Editing a minibinder against LolB

The starting design is a helical minibinder of 64 residues that lies across strands and neighbouring loops of LolB, an outer-membrane lipoprotein from Betaproteobacteria. Every structure and outcome here is a computational prediction, and none comes from an assay.

Target sequence, possibly one domain of the protein: MRAVFAALLLAGCASLPPSSADRDGVGDFALEARFALRSERPGEPPAHASGRLSWTHAAGRDAILLSSPFGQGLAEITVDADGARLRSGDGSLRQARDPAALVREATGYALPLGELPAWLLGRTRVPGALSRDAQGRPASLREDGWTVRYTYDDPRPGALPAALTITRESELELRLRIEDWKTP

Starting binder: MSLEEVFEFAEKVIENPSEEKIDKALFFLFFSLGSKEAKNSPENRKRIFELHSKLEKILKELQQ

Modelled complex:
């Protein structure tokens, strides 16, 4: 019961049964998704990559595994208090203290890894950045030149998103289709 | 993988394609756009896009 919050130690939660947890109560999470990235820069041909994404956000750490649609590991990104690491499928390793700089070097796009866990849950510290639908759920979010649009399969007001489209105009579109959420 | 190794892999996949190999090559080509070798060389960027386009066409033909 109070293991995580009553514990004076920063203990991780045990795996919990599937639930229809309310979005506003989520802290730690894991998810499985399909992703599609598309380059949208003017003056360049379009380019894309797609695959699967596994994300664990817990205990002050993020671990993101990118794999092919057929399950071959392509890259792993880990972020914690000490910085960020990128391990590629060939075993090469890159490190940086700034996660955004690491991702920009590796992908050419400065995805805001610090904000992405909050954005996945429809959260922002920027006043006026978030628009809500008729059920009061996050519908869109604009922050730092990014636009996030949310789609839901579950009609509940507290539902977690089923899909996100994350766009930086004239640069990049990332689509996530979330196949599974796990919340403590 | 170095950019040269990515080019070599993509060329081999073009010659002996499969959906799995093409998806892997497209991923590595896309993420090569962020490399120093690509940022500092219009020729390397052009090559990345050319290989990417060839692989997309082959993938489309395989999926019919």
């Amino acid at each position: 019961m109070r293991a995580v919050f009553a514990a004076l130690l920063l203990a991780g939660c045990a795996s919990l049964p599937p639930s229809s947890a309310d979005r506003d109560g989520v802290g730690d999470f894991a998810l499985e998704a399909r992703f599609a990235l598309r380059s949208e820069r003017p003056g360049e041909p379009p380019a894309h990559a797609s695959g699967r994404l596994s994300w664990t956000h817990a205990a002050g750490r993020d671990a993101i595994l990118l794999s092919s649609p057929f399950g071959q590991g392509l890259a792993e990104i880990t972020v914690d208090a000490d910085g960020a690491r990128l391990r590629s499928g060939d075993g090469s390793l890159r490190q940086a203290r700034d996660p955004a700089a690491l991702v920009r070097e590796a992908t050419g796009y400065a995805l805001p890894l610090g904000e992405l866990p909050a954005w996945l849950l429809g959260r922002t510290r920027v006043p006026g950045a978030l628009s809500r639908d008729a059920q009061g759920r996050p519908a869109s979010l604009r922050e730092d030149g990014w636009t996030v649009r949310y789609t839901y399969d579950d009609p509940r007001p507290g539902a977690l998103p089923a899909a996100l489209t994350i766009t930086r105009e004239s640069e990049l579109e990332l689509r996530l289709r979330i196949e599974d959420w796990k919340t403590p | 993988m170095s950019l040269e190794e990515v080019f070599e892999f993509a060329e081999k996949v073009i010659e002996n394609p499969s959906e799995e190999k093409i998806d892997k090559a497209l991923f590595f080509l896309f993420f090569s756009l962020g490399s120093k070798e690509a940022k500092n060389s219009p020729e390397n960027r052009k090559r990345i896009f050319e290989l990417h386009s060839k692989l997309e066409k082959i993938l489309k033909e395989l999926q019919q």

The binder's second helix sets Phe27, Phe30 and Phe31 against a largely nonpolar patch that includes target Phe35, Leu37, Leu66 and Leu74. Earlier in that helix, Glu19, Glu20 and Asp23 meet the target loop bearing Pro69 and Phe70. The fourth helix runs Arg45, Phe49, His52 and Glu56 along the target from Glu44 to His48. Each variant is made from the best design so far, called the reference, and is compared with it. All edits are to the binder.

1. What does Phe27Met + Phe31Arg do in the second helix? Prediction: the variant ranks far worse. In the reference, Phe27 rests on target Phe35, Leu66 and Leu74, and Phe31 on target Leu37 and Thr107. The variant cannot be placed reliably, so its contacts are unknown. Losing both rings and bringing a charge to a nonpolar patch are plausible costs, though the two edits cannot be separated.

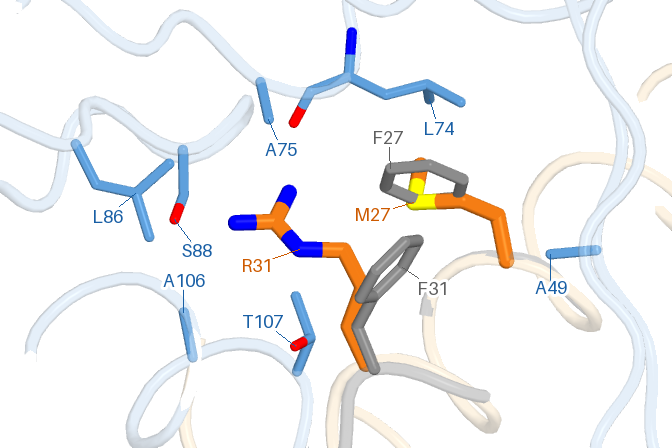
Phe27Met + Phe31Arg laid onto the reference pose near target Leu74, Ala75 and Thr107, with old side chains gray, new ones orange and target residues blue. Throughout, dashed lines are the polar contacts of just the one model drawn; the text goes by what most predictions agree on, which may be fewer bonds.

2. How does Met1Lys + Glu20Leu fare, at the amino terminus and in the second helix? Prediction: it scores below the reference. Lys1 keeps the backbone hydrogen bond to target Asp90 but loses the packing that methionine made there. Leu20 touches target Phe70, as glutamate did. Neither the opposite charge nor the nonpolar side chain finds a new partner, and either edit could carry the loss.

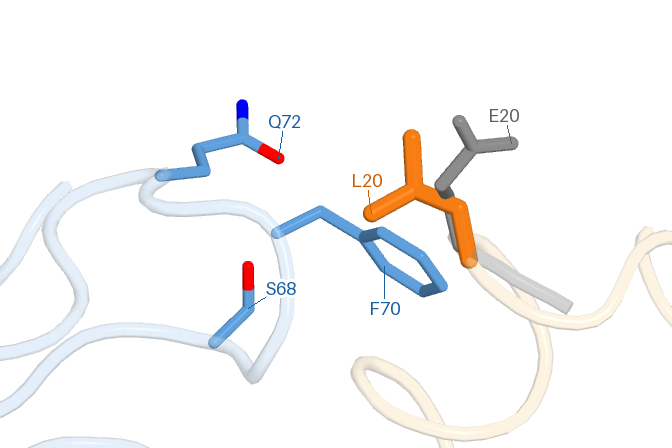
Glu20Leu beside target Ser68, Phe70 and Gln72.

3. What follows from Phe31His + Gly34Asn, about a helical turn apart? Prediction: binding is expected to be much weaker. Phe31 lay against target Leu37 and Thr107, while Gly34 only grazed target Arg104, Glu105, Thr107 and Gly108. No dependable pose emerges for the variant. Histidine may be too polar for its site, or asparagine may crowd a space that glycine left open.

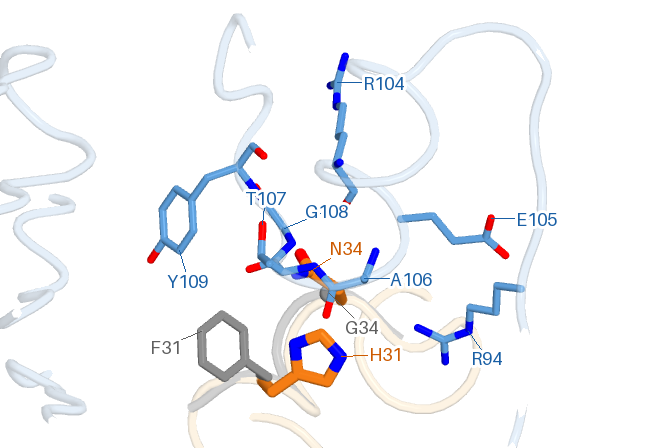
Phe31His + Gly34Asn laid onto the reference pose, with target Arg104 through Tyr109.

4. What does one added hydroxyl, Phe49Tyr, do in the fourth helix? Prediction: the variant ranks worse. Tyrosine keeps phenylalanine's contacts with target Glu44, Pro45 and Ala47, and adds hydrogen bonds to Glu44 and the backbone of Pro45. The contacts do not explain the decline. A new hydrogen bond need not be a net gain, since both partners give up water to make it.

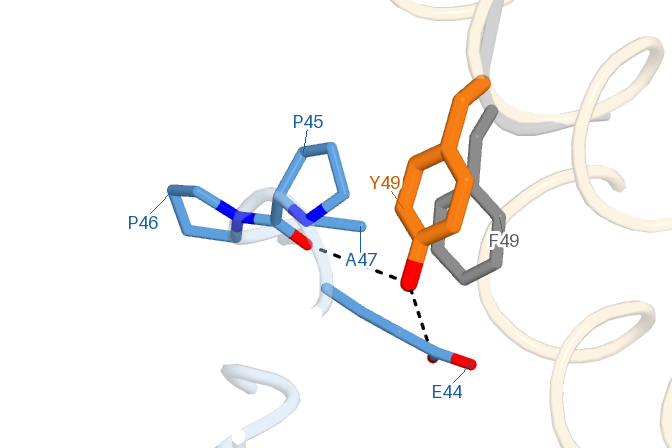
Phe49Tyr with target Glu44, Pro45, Pro46 and Ala47.

5. Where does Leu26Gly + Arg45Gln, in the second and fourth helices, leave the design? Prediction: it scores far below the reference. Leu26 only brushed target His48 and Ala49. Arg45 formed a salt bridge with target Glu44, while also sitting near the like charge of target Arg41. The variant's placement is uncertain. Glycine may destabilize the second helix and glutamine cannot form a salt bridge, but their shares of the loss are unknown.

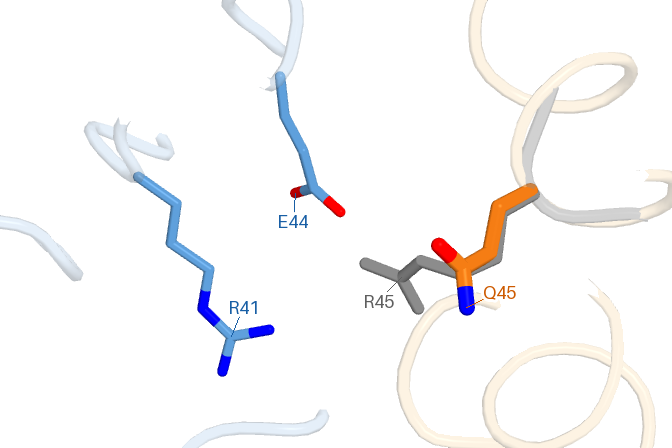
Arg45Gln laid onto the reference pose beside target Arg41 and Glu44.

6. How do two hydroxyl-bearing side chains, Phe27Ser + Phe31Tyr, compare with the originals? Prediction: modelled binding is greatly reduced, and no trustworthy pose remains. Serine is probably too small and polar to cover target Phe35, Leu66 and Leu74 as Phe27 did. Tyrosine keeps a ring for target Leu37 and Thr107, but its effect is not tested separately.

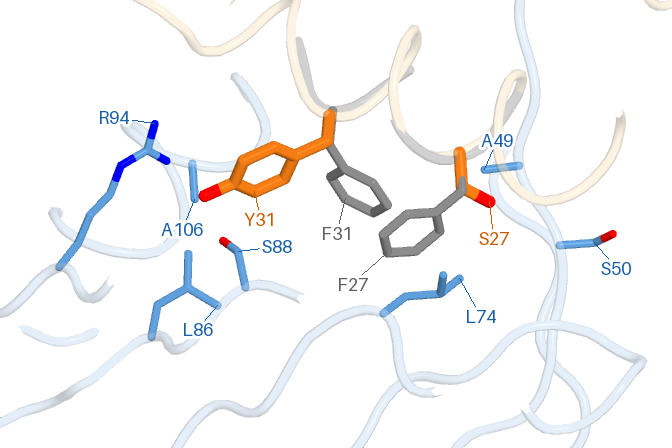
Phe27Ser + Phe31Tyr laid onto the reference pose near target Leu74, Leu86 and Ala106.

7. What comes of Ser35Asp + Phe49Ile, in a loop and the fourth helix? Prediction: the pair ranks worse. Binder residue 35 has no lasting contact with the target in either form. Ile49 still reaches target Pro45 but lets go of Glu44 and Ala47, while binder Arg45 comes to rest against target Arg41. The shorter, branched side chain may cover this loop less well, although an indirect effect of Asp35 is possible.

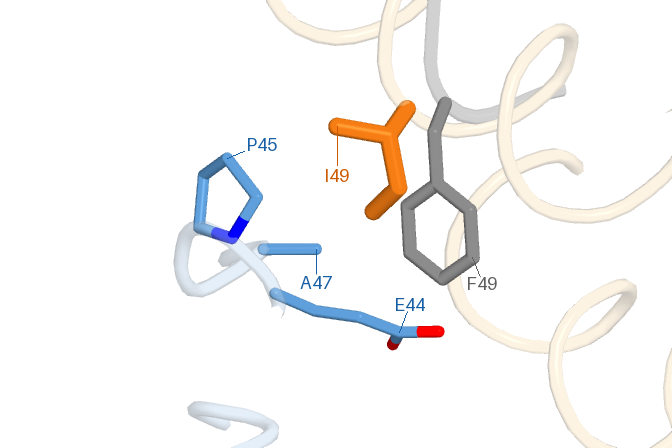
Phe49Ile with target Glu44, Pro45 and Ala47.

8. What happens when Glu20Ile + Arg45Asn replaces two charged helix residues? Prediction: the variant scores far below the reference. Glu20 lay against target Phe70 and Arg45 paired with target Glu44, but the new side chains cannot be located with confidence. Asparagine removes that charge pair and is a poor helix former, while isoleucine puts a branched, nonpolar group at a polar residue's site. Either could contribute.

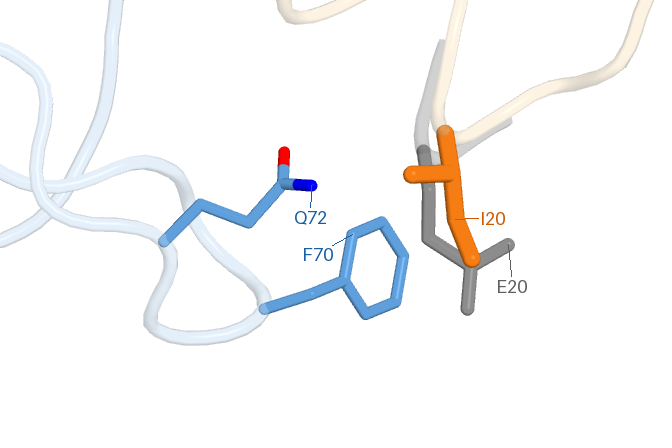
Glu20Ile with target Phe70 and Gln72.

9. And Lys39Ile + Phe49Ile, in the third and fourth helices? Prediction: binding is computed to be much weaker, with no settled pose. Lys39 sat near target Arg104, so removing its charge should ease a repulsion, yet Phe49's contacts with target Glu44, Pro45 and Ala47 are also at stake. The drop exceeds that of variant 7, which shared Ile49. This hints that Ile39 adds a cost, though the contacts do not show how.

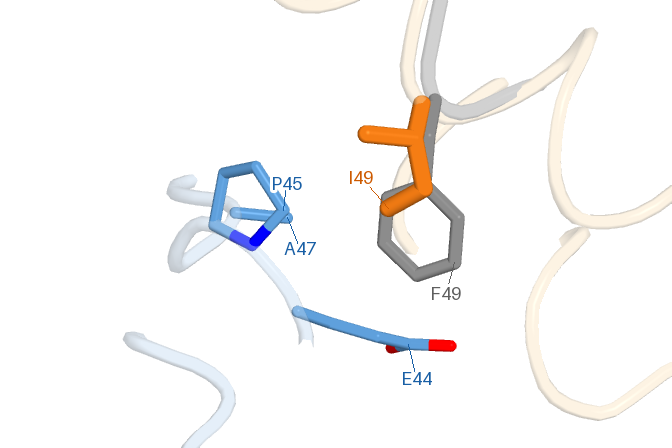
Phe49Ile shown against target Glu44, Pro45 and Ala47.

10. How does the fourth helix respond to Phe49His + Glu56Asp? Prediction: the variant ranks better and becomes the reference, with both edits carried forward. His49 stays against target Glu44 and Pro45 and forms a hydrogen bond to Glu44, while giving up Ala47. Asp56 keeps the hydrogen bond to target His48 but no longer packs against it. A compact polar ring may suit this acidic loop. However, Tyr49 also bonded to Glu44 and ranked worse, so that bond is not a sufficient explanation, and the gain belongs to the pair.

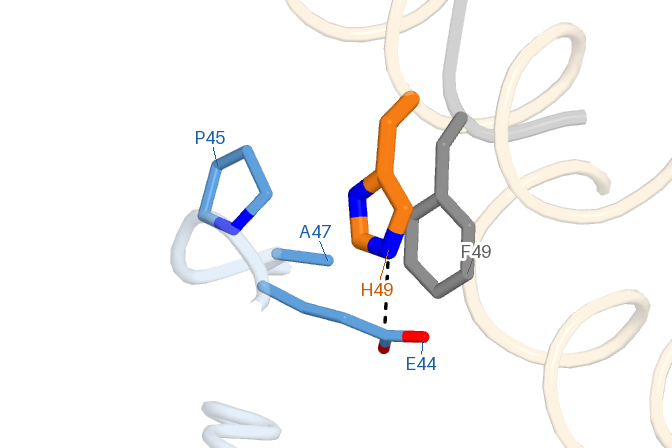
Phe49His beside target Glu44, Pro45 and Ala47.

11. What is the effect of exchanging two rings for amides, Phe30Gln + His52Asn? Prediction: modelled binding is sharply reduced. Phe30 nestled among target Leu37, Arg38, Ser39, Ala47, His48, Ala49, Tyr109 and Leu172. His52 leaned on target Ala47 and His48 and formed a hydrogen bond to the His48 backbone. The variant has no reliable placement, plausibly because the amides cannot replace so much flat packing surface.

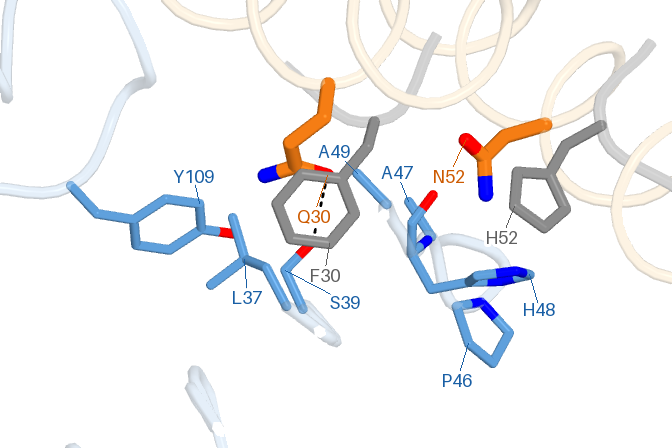
Phe30Gln + His52Asn with target Leu37, Ser39, Ala47, His48 and Tyr109.

12. What about Phe30Tyr + Lys39Gln, in the second and third helices? Prediction: it ranks far worse. The binder shifts on the target. Tyr30 keeps target Leu37, Ala47, His48 and Ala49 and gains a hydrogen bond to Ser39, but loses Arg38, Tyr109 and Leu172. In the current reference, Lys39 bonds to the backbone of target Gly108, whereas Gln39 merely skims target Arg104. The hydroxyl may hold the ring out of its pocket, and the lost lysine bond may matter too.

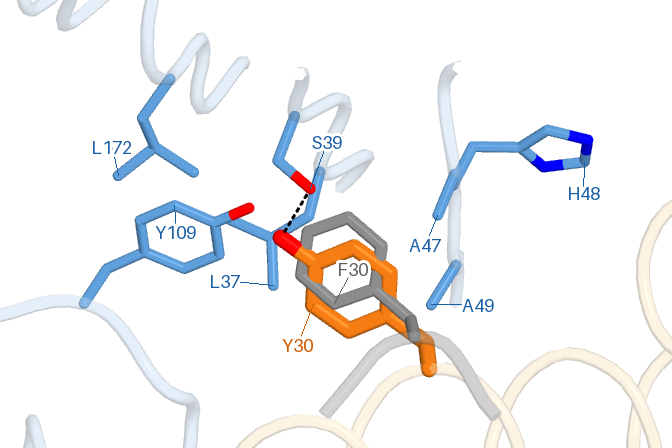
Phe30Tyr among target Leu37, Ser39, Tyr109 and Leu172.

13. How do branched side chains, Phe27Ile + Phe30Thr, serve in the second helix? Prediction: the variant scores far below the reference and cannot be positioned dependably. Phe27 covered target Phe35, Leu66 and Leu74, and Phe30 reached to target Leu37 and Leu172. Both replacements are shorter and branch near the backbone, so they probably leave this surface underfilled and suit the helix less well.

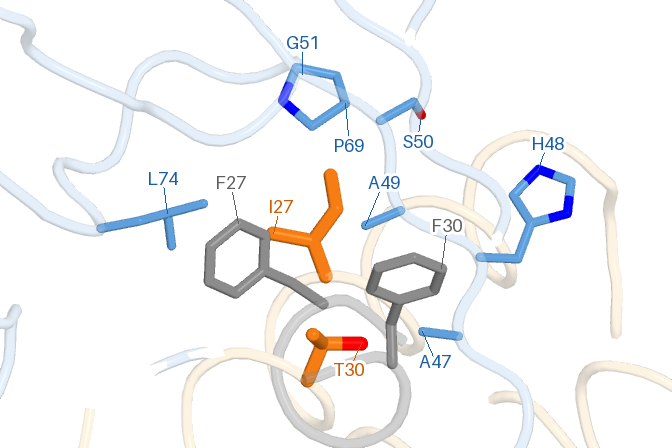
Phe27Ile + Phe30Thr near target Ala47, His48, Ala49 and Leu74.

14. Does shortening an acid, Glu20Asp, change anything? Prediction: computed binding is essentially unchanged, and the edit is not kept. Asp20 still touches target Phe70 and adds hydrogen bonds to target Ser68 and Gln72. The short carboxylate fits these polar neighbours, but the extra bonds bring no evident advantage.

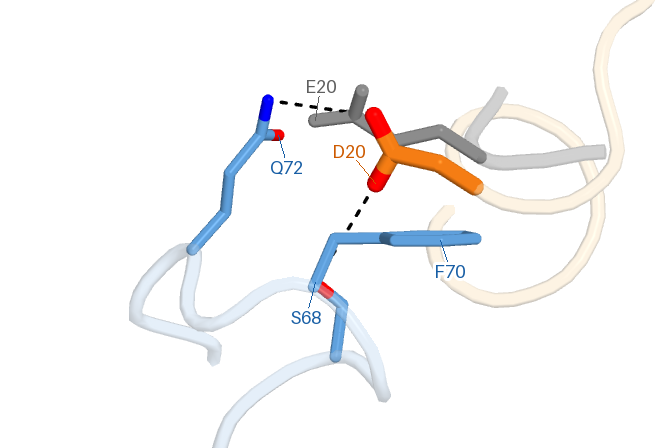
Glu20Asp with target Ser68, Phe70 and Gln72.

15. What if that edit has a partner in the same helix, Glu20Asp + Leu26Met? Prediction: modelled binding is improved, and the reference takes both edits. Asp20 forms a hydrogen bond to target Ser68 and lies against Phe70 and Gln72. Met26, like leucine before it, only brushes target His48 and Ala49. Since Asp20 alone was neutral, the gain seems to need Met26, by itself or in combination. Its slight contacts do not reveal why.

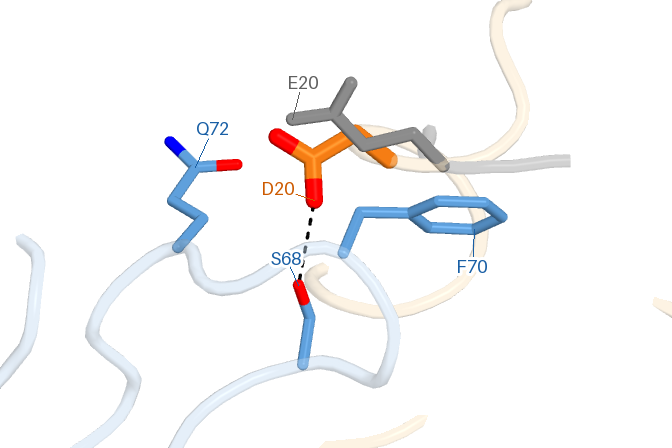
Glu20Asp beside target Ser68, Phe70 and Gln72.

16. What do two tyrosines, Lys24Tyr + Phe28Tyr, bring to the second helix? Prediction: the variant ranks about level with the reference, which stays as it is. Tyr24 keeps lysine's contacts with target Leu74 and Gly89, adds Gln72 and bonds to the backbone of Asp90. Where Phe28 only grazed target Leu74 and Gly89, Tyr28 forms hydrogen bonds to their backbones and touches Ser88. This edge accommodates the hydroxyls, but the richer contacts yield no net gain.

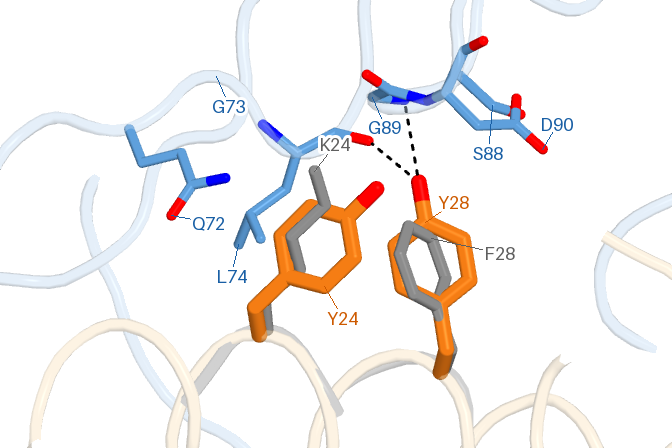
Lys24Tyr + Phe28Tyr with target Gln72, Leu74, Ser88, Gly89 and Asp90.

17. How does Asp23His, also in the second helix, turn out? Prediction: it scores above the reference and is carried forward. Both side chains touch target Pro69, so no new partner accounts for the gain, which belongs to this single edit. An imidazole may lie more comfortably against the proline ring than a carboxylate does, and it removes a negative charge next to binder Glu19 and Asp20.

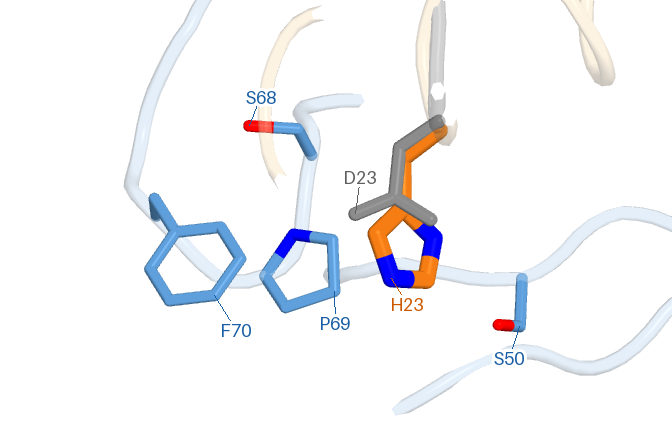
Asp23His with target Ser50, Ser68, Pro69 and Phe70.

18. What results from Phe28Tyr + Arg45Leu, in the second and fourth helices? Prediction: computed binding is about the same, so neither edit is kept. Phe28 rested on target Gly89, while Tyr28 only skims target Leu74, Gly89 and Asp90. Leu45 trades the salt bridge with target Glu44 for packing and removes the like charge near target Arg41, and binder His49 stops packing against Glu44. The salt bridge thus appears dispensable here, so its loss alone is unlikely to explain variants 5 and 8.

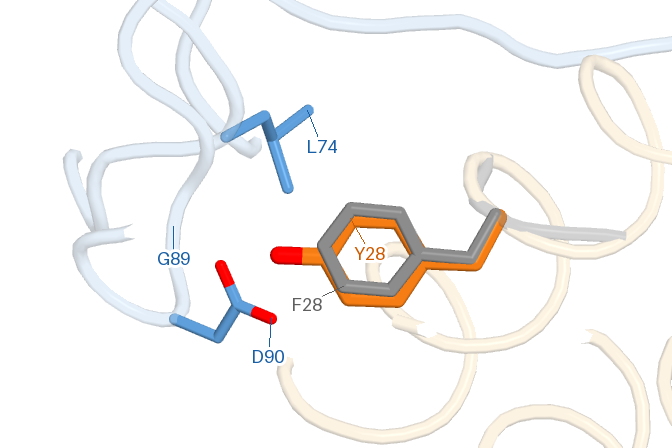
Phe28Tyr with target Leu74, Gly89 and Asp90.

The best design overall is variant 17, which carries Glu20Asp + Asp23His + Leu26Met + Phe49His + Glu56Asp. It ranks far better than the start, and its interface is predicted with confidence.

Final binder: MSLEEVFEFAEKVIENPSEDKIHKAMFFLFFSLGSKEAKNSPENRKRIHELHSKLDKILKELQQ

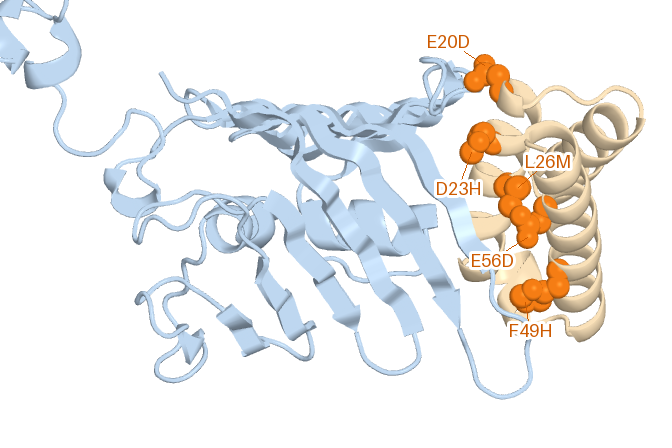
The whole final complex, with the target pale blue, the binder pale orange and side chains that differ from the start as orange spheres.

For this target, the predictions favor a phenylalanine core: binder Phe27 over target Phe35, Leu66 and Leu74, Phe30 beside target Leu37 and Leu172, and Phe31 against target Leu37, Thr107 and Tyr109. Every variant that altered these rings ranked far worse, though always with two edits at once. Binder His52, which lies along target Ala47 and His48 and bonds to the backbone, is also worth retaining, with the same caveat.

Around that core, the predictions favor compact polar side chains. Binder His23 against target Pro69 has the clearest support. His49 at target Glu44 and Pro45 is favored together with Asp56 at target His48, and Asp20 at target Ser68 and Phe70 together with Met26. Binder positions 24, 28 and 45 tolerate the pairs tried in variants 16 and 18, without benefit.

The predictions argue against smaller, more polar or charged replacements in the core, and against tyrosine at binder position 49. Less directly, they discourage isoleucine at 49, leucine or isoleucine at 20, glycine at 26, amides at 45, and replacing binder Gly34 or Lys39. They favor keeping the nonpolar patch covered, and give little reason to add hydrogen bonds for their own sake.